# A minibinder against an ArsR/SmtB family transcription factor from Halolamina

Target sequence: MGRGQSEEKLLDTLGDGRARRILAEVAQRPASVKELTERLDFSRATIYRRIEELRGHGLVDERTFVADDGNHYSEYRSDFGGTVVSLEDEEYDVRVFQSDEGAPEPLERR

Starting binder sequence: MSEKVKKMLKILEENPNPPTLAIVPIDGQIIFILQSKDGKVEEKTDKSEESSKVARKVIKVLKGGDEEAIKEFKKEIQ

Predicted starting complex, target first:
Amino acid sequence: MGRGQSEEKLLDTLGDGRARRILAEVAQRPASVKELTERLDFSRATIYRRIEELRGHGLVDERTFVADDGNHYSEYRSDFGGTVVSLEDEEYDVRVFQSDEGAPEPLERR
Amino acid sequence: MSEKVKKMLKILEENPNPPTLAIVPIDGQIIFILQSKDGKVEEKTDKSEESSKVARKVIKVLKGGDEEAIKEFKKEIQ
Repeated sequence: MGRGQSEEKLLDTLGDGRARRILAEVAQRPASVKELTERLDFSRATIYRRIEELRGHGLVDERTFVADDGNHYSEYRSDFGGTVVSLEDEEYDVRVFQSDEGAPEPLERR
Repeated sequence: MSEKVKKMLKILEENPNPPTLAIVPIDGQIIFILQSKDGKVEEKTDKSEESSKVARKVIKVLKGGDEEAIKEFKKEIQ
């Protein structure tokens, strides 16, 4: 069962074109903020803000890694498979589906 | 048609309350799938970067499903 007020906030986030592009990227494959700025013509601030919104809805997960120099960096990923929005009895029905069976990830690259 | 779109189309067929909008991530892009009251399905690649307008048009389509709101939504995502 989804949260009622969070459903409206979820629709606001999914109505944000930049949030949707970020979500689509990390649903295709995990990415760091650096990689997102390189793939999307967005500032780091824009990406961080949208990532936080997406994480707040459970659409994006963060994983932290330690690089060879001992510094930490974050990688973001998503198992978002889609959402279906409809109206039932004058209320929004928002259903979120997860990608199962390995998601449409890129094939092996060299 | 990609397998992911086909999967979402089956999910839409199981939804008894059209109009319905699906938002599907495919190959680093978002695809919108609109199922109209008459059961007709249209899909379009998301090329909009304006956030608030899309959300409002989704609300108009879902609340009333009138022809004007559907036309505005289709223009926004085309």

All structures and binding effects described here came from computation rather than measurement.

## The first helix, first strand and connecting loop

In round 1, with I11V, L21W and S51Q, predicted binding weakened sharply. In the starting baseline, binder Ile11 (first helix) had rested on target Phe97, Leu21 (first strand) had made a backbone hydrogen bond with target Val85, and Ser51 (second helix) had lain against target Asp16. The variant had no reliable pose, so the loss could not be traced to one change.

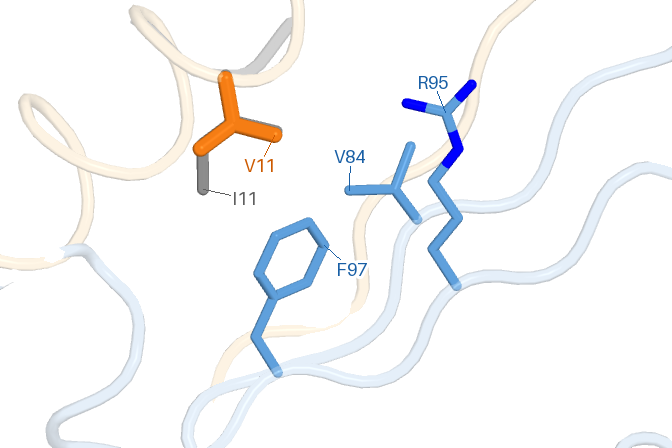
I11V near target Val84, Arg95 and Phe97, with the old side chain gray, the new one orange and target residues blue. In every panel, a dashed line is a polar contact in that particular model; the text counts only contacts that most of the models share.

Round 2 combined the loop changes N17G and P19L, and modelled affinity seemed lower than the baseline's. Binder Leu19 gained a backbone hydrogen bond with target Leu87, but Gly17, lacking a side chain, lost asparagine's hydrogen bond to target Glu88. That loss, or the extra flexibility of adding glycine and removing proline, may have outweighed the gain.

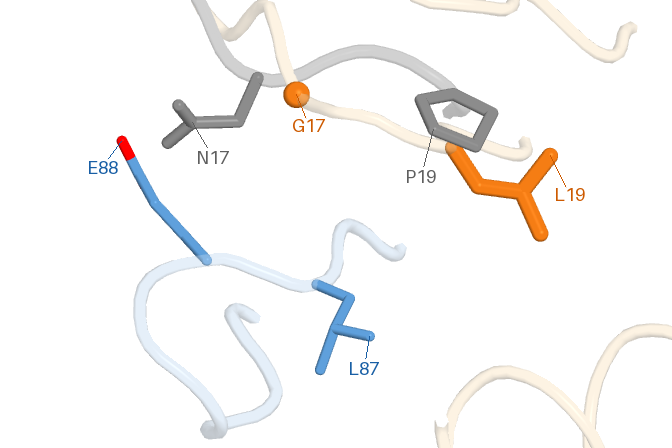
P19L and N17G beside target Leu87 and Glu88.

When P18K was applied in round 3, binding was predicted to strengthen. Proline at this binder loop position had made no lasting contact, whereas lysine lay against target Ser86 and formed a salt bridge with Glu88. Its long, positively charged side chain plausibly suited this acidic stretch of the target. The variant became the baseline.

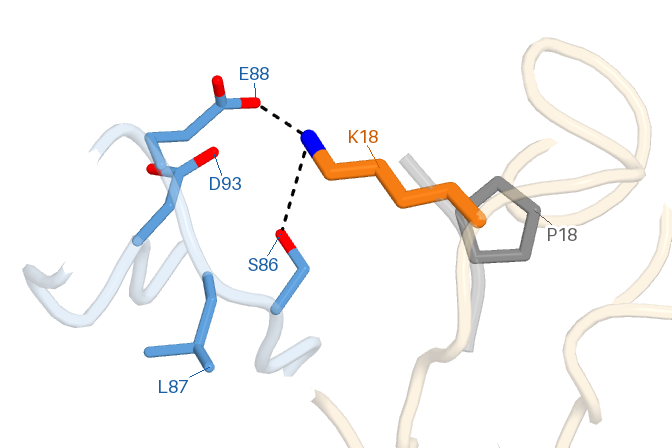
P18K with target Ser86, Leu87, Glu88 and Asp93.

Round 4 brought K7Q, I23L and D46S, and predicted affinity decreased. On the binder's first strand, Leu23 kept the backbone hydrogen bond with target Thr83 but lost isoleucine's packing against target Leu14. In a binder loop, neutral Ser46 gave up aspartate's salt bridge with target Arg20. Either loss could have mattered, while binder position 7 only grazed target Asp100 before and after.

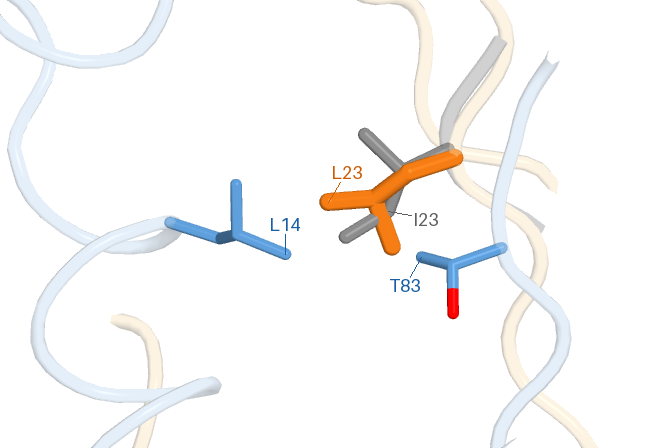
I23L beside target Leu14 and Thr83.

## The strand pairing and its flanking helices

For T20S, S52D and L62F in round 5, the computed verdict was improved affinity. On the binder's first strand, Ser20 hydrogen-bonded to target Ser86, which threonine had only brushed. In its second helix, Asp52 traded a backbone hydrogen bond with target Gly15 for a salt bridge with Arg20, while Phe62 kept leucine's hydrophobic contacts with target Val85 and Leu87.

The pose also shifted, and binder Pro19 gained a backbone hydrogen bond with target Leu87. No change could be credited alone, and all three entered the baseline.

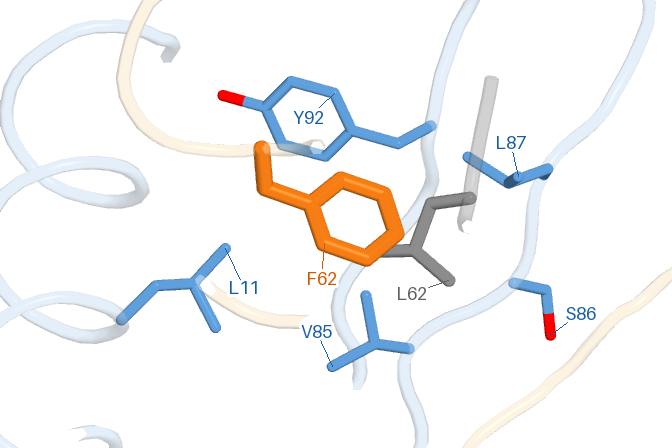
L62F with target Leu11, Val85, Ser86, Leu87 and Tyr92, the old binder laid onto the new pose.

With V24P in round 6, predicted binding weakened greatly. Binder Val24 had only skimmed target Gly81 and Gly82, yet with proline no dependable pose emerged. Proline lacks an amide hydrogen and restricts the backbone, so it probably distorted the strand next to binder Ile23, which paired with target Thr83.

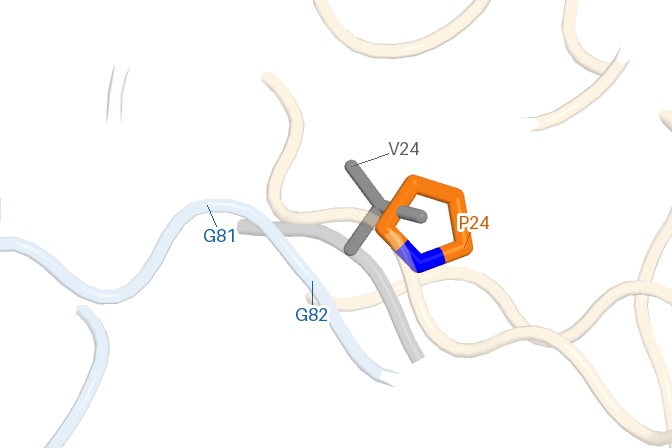
V24P near target Gly81 and Gly82.

Round 7 paired E14W with K18L, and affinity appeared lower than the baseline's in the model. Binder Trp14, in the first helix, reached target Val84, where glutamate had only grazed Arg95, but binder Met8 and Ile11 lost packing against target Gly82 and Phe97, respectively. Binder Leu18 still touched target Glu88 but could not form lysine's salt bridge. Losing that charge was a plausible cost, as was crowding by tryptophan.

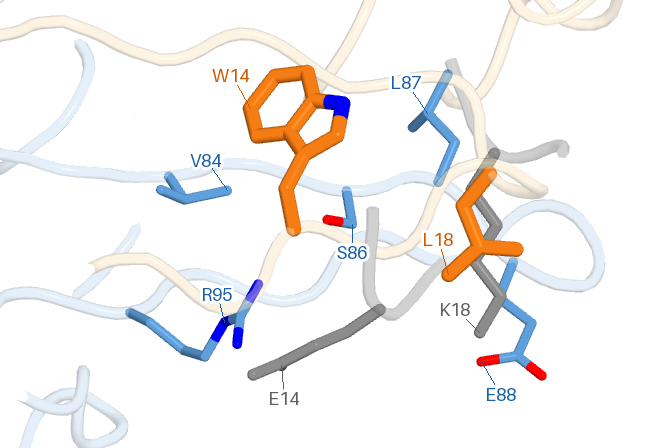
K18L and E14W with target Val84, Ser86, Leu87, Glu88 and Arg95.

When L21I and A22L were applied to the binder's first strand in round 8, binding was expected to weaken markedly. Ile21 retained the backbone hydrogen bond with target Val85 and added packing there, and Leu22 settled against target Val84, which alanine had scarcely reached. These gains did not explain the result, though the new shapes may have strained the strand.

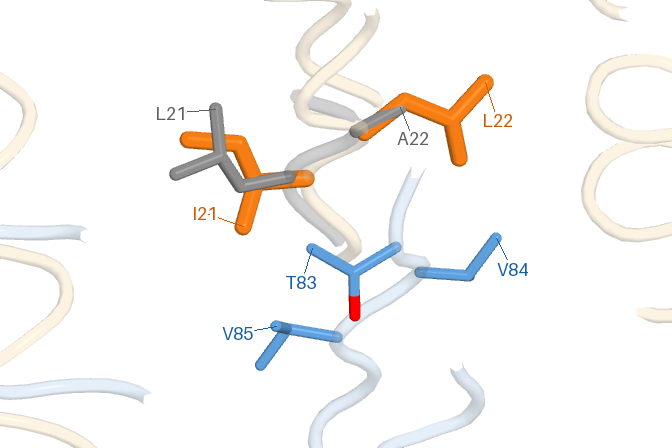
L21I and A22L along target Thr83, Val84 and Val85.

In round 9, the E14Q, L21W and I59S variant's predicted affinity decreased. Binder Trp21 kept the backbone bond to target Val85 and packed against it, while Gln14 lost glutamate's faint contact with target Arg95. In the binder's second helix, Ser59 exchanged isoleucine's packing on target Leu11 for a hydrogen bond to Asp12. That may have been a poor trade, but it was not tested separately.

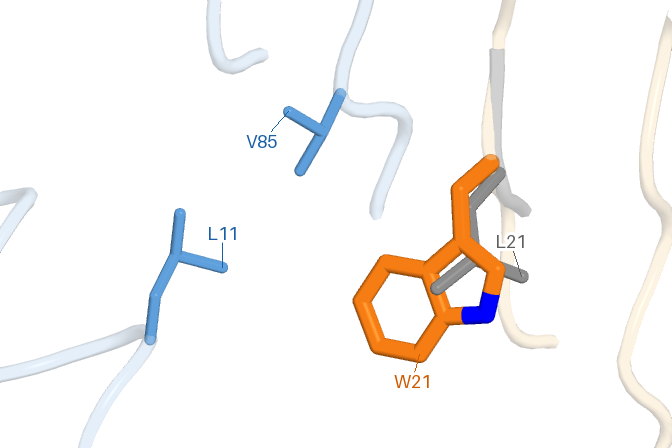
L21W beside target Leu11 and Val85.

For I59L in round 10, computed affinity was essentially unaltered. Binder Leu59 covered target Leu11, as isoleucine had, and also reached Leu14. Either aliphatic side chain apparently suited this hydrophobic patch, and the baseline kept isoleucine.

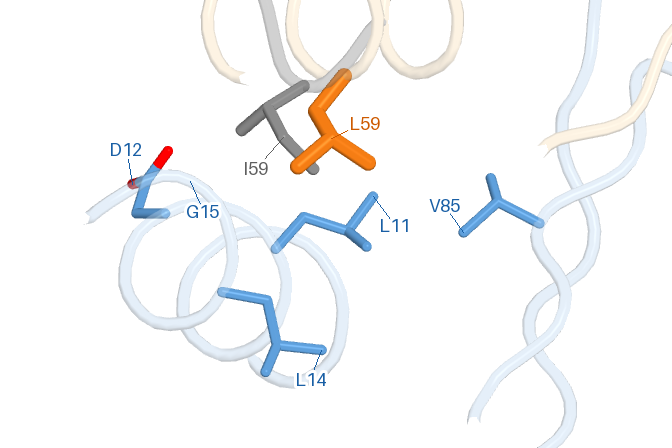
I59L with target Leu11, Asp12, Leu14, Gly15 and Val85.

With V24L in round 11, predicted binding held about steady. Like valine, binder Leu24 hardly met target Gly81 and Gly82. This tolerance supported the idea that proline's effect in round 6 had come through the backbone. Valine stayed.

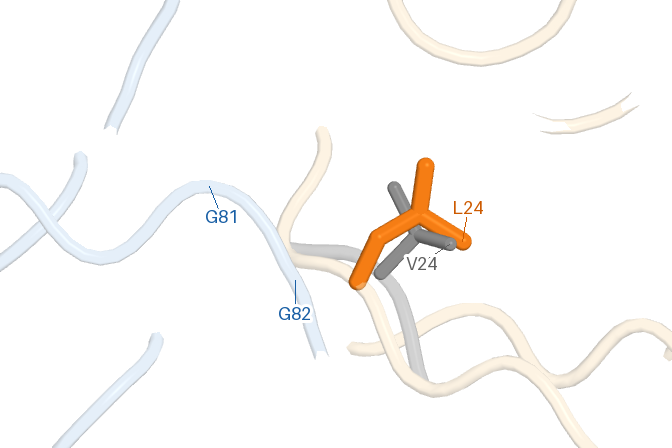
V24L near target Gly81 and Gly82.

Round 12 tested L21Y, and modelled affinity seemed to fall below the baseline's. Binder Tyr21 preserved the backbone bond with target Val85 and added packing, but binder Pro19 no longer rested on target Leu87. The ring may have displaced the neighboring loop. Every variant replacing Leu21 had fared worse, although only this one isolated the position.

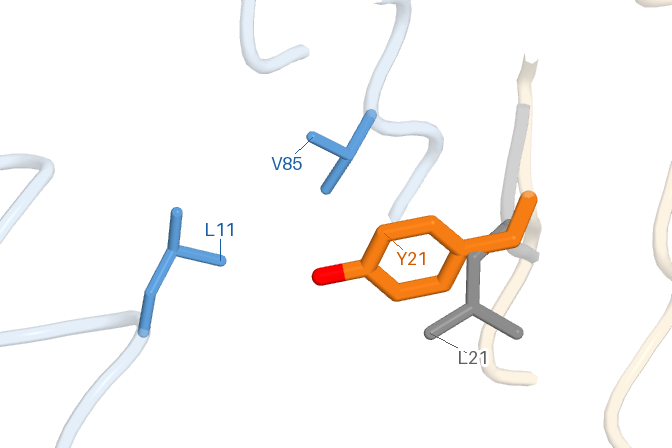
L21Y beside target Leu11 and Val85.

When S20L and I23M were applied in round 13, binding was predicted to weaken substantially. Binder Leu20 packed against target Val84 and Ser86 but had no hydroxyl to maintain serine's hydrogen bond. Binder Met23 kept isoleucine's contacts with target Leu14 and Thr83, and binder Glu67 came near the like-charged target Glu90. The lost bond and the repulsion were possible causes, though methionine could not be excluded.

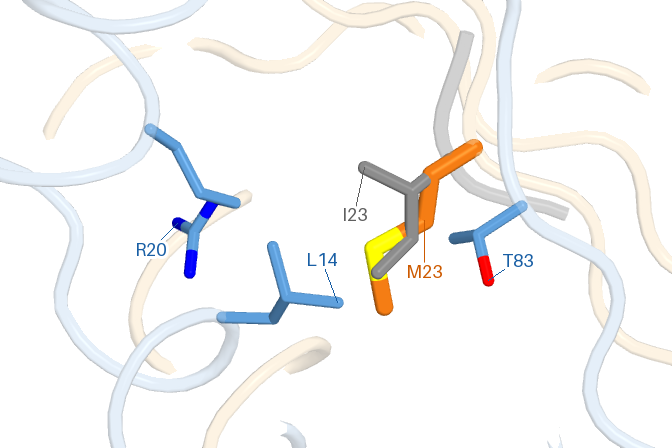
I23M with target Leu14, Arg20 and Thr83.

## The loop between the strands and the binder's helices

In round 14, the G28R variant's predicted affinity was roughly maintained. Glycine in this binder loop had only brushed the target, whereas arginine packed against target Glu25 and Gln28 and formed a salt bridge with Glu25. It also approached the positively charged target Arg29 and Arg39, so attraction and repulsion may have cancelled. The change was not kept.

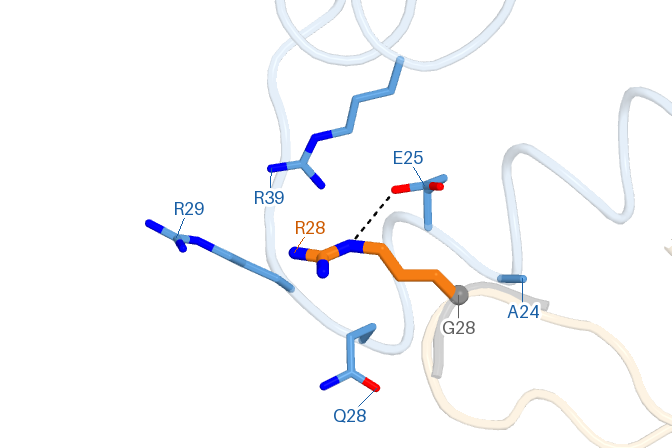
G28R among target Ala24, Glu25, Gln28, Arg29 and Arg39.

For D27E and F73L in round 15, the computed affinity improved. Binder Glu27, in the same loop, only grazed target Gln28, as aspartate had, and position 73 in the binder's third helix made no lasting target contact with either side chain. The contacts left the gain unexplained, though an effect on the binder's own fold was possible. Both changes joined the baseline.

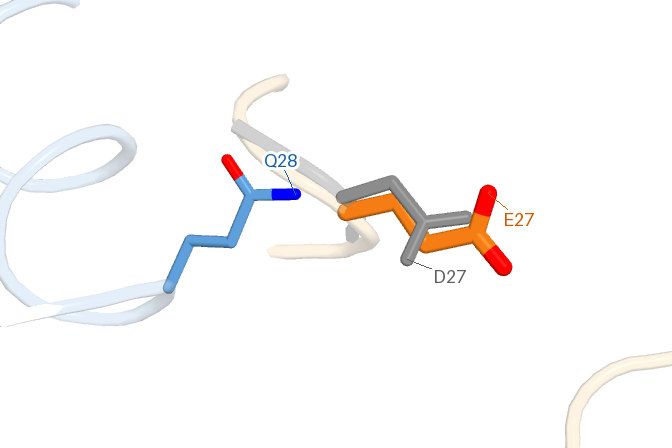
D27E near target Gln28.

With M8Y, D46S and K47F in round 16, predicted binding weakened. In the binder's first helix, Tyr8 kept methionine's packing on target Gly82 and Phe97, reached Val84, and hydrogen-bonded to the backbone of Gly81 and Gly82. However, binder Ser46 lost the salt bridge with target Arg20, which neighboring Phe47 only skimmed. D46S had also accompanied the decline in round 4, suggesting that this charge mattered, although it was never removed alone.

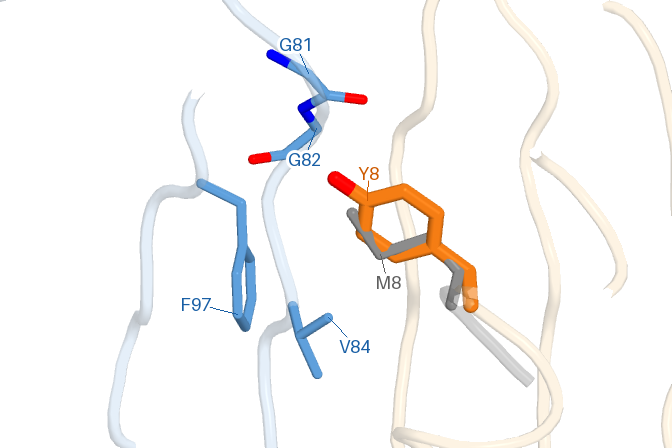
M8Y with target Gly81, Gly82, Val84 and Phe97.

Round 17 tested R56K, and modelled affinity seemed about the same as the baseline's. In the binder's second helix, lysine lay against target Gly15 just as arginine had, so either long, basic side chain appeared adequate. The baseline kept arginine.

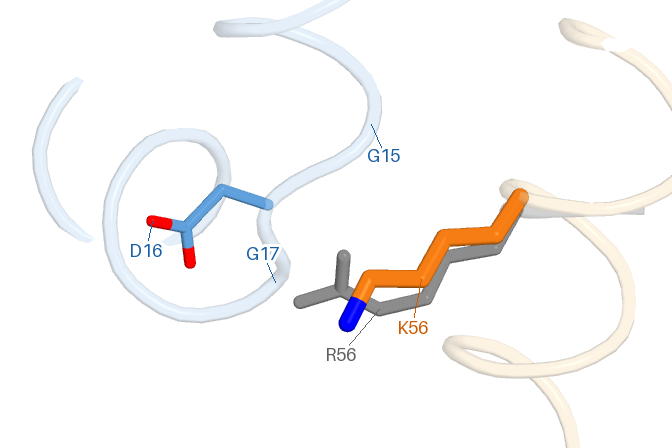
R56K beside target Gly15, Asp16 and Gly17.

## The whole interface

The best design came from round 15 and carried P18K, T20S, D27E, S52D, L62F and F73L. It was predicted to bind far better than the starting design, with a confidently modelled interface.

Final binder sequence: MSEKVKKMLKILEENPNKPSLAIVPIEGQIIFILQSKDGKVEEKTDKSEESDKVARKVIKVFKGGDEEAIKELKKEIQ

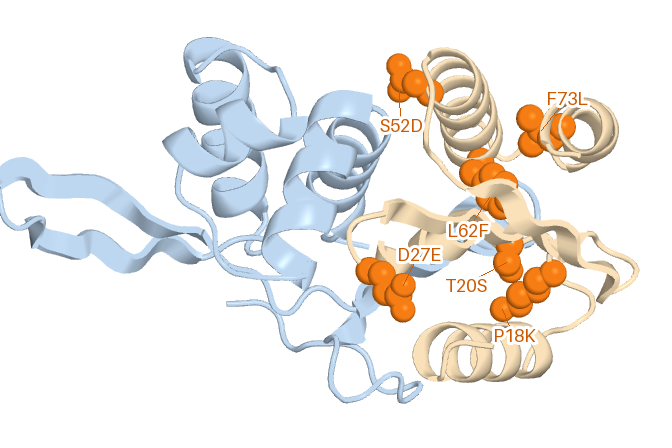
The final complex, with the target pale blue, the binder pale orange and side chains differing from the start as orange spheres.

The predictions favored a binder that paired its backbone with the target's strand, through binder Pro19, Leu21 and Ile23 opposite target Leu87, Val85 and Thr83. Along that stretch they favored leucine at 21, isoleucine at 23 to reach target Leu14, and a small hydroxyl side chain at 20 for target Ser86.

Hydrophobic contacts flanked the pairing. Binder Met8 and Ile11 covered target Phe97, isoleucine or leucine at 59 met target Leu11, and Phe62 lay on target Val85 and Leu87.

Complementary charges completed the modelled interface. The clearest gain came from binder Lys18 opposite target Glu88, and the favored design also placed Asp46 and Asp52 against target Arg20. Its Glu14 paired with target Arg95, and its Lys63 with target Glu8 and Asp12.

The predictions argued against proline at binder position 24 and tyrosine at 21. Less directly, they disfavored other replacements at 21, larger side chains at 20 and 22, and loss of charge at 18 or 46. Added contacts often brought no predicted benefit, so the safer course was to preserve the strand pairing and match nearby charges.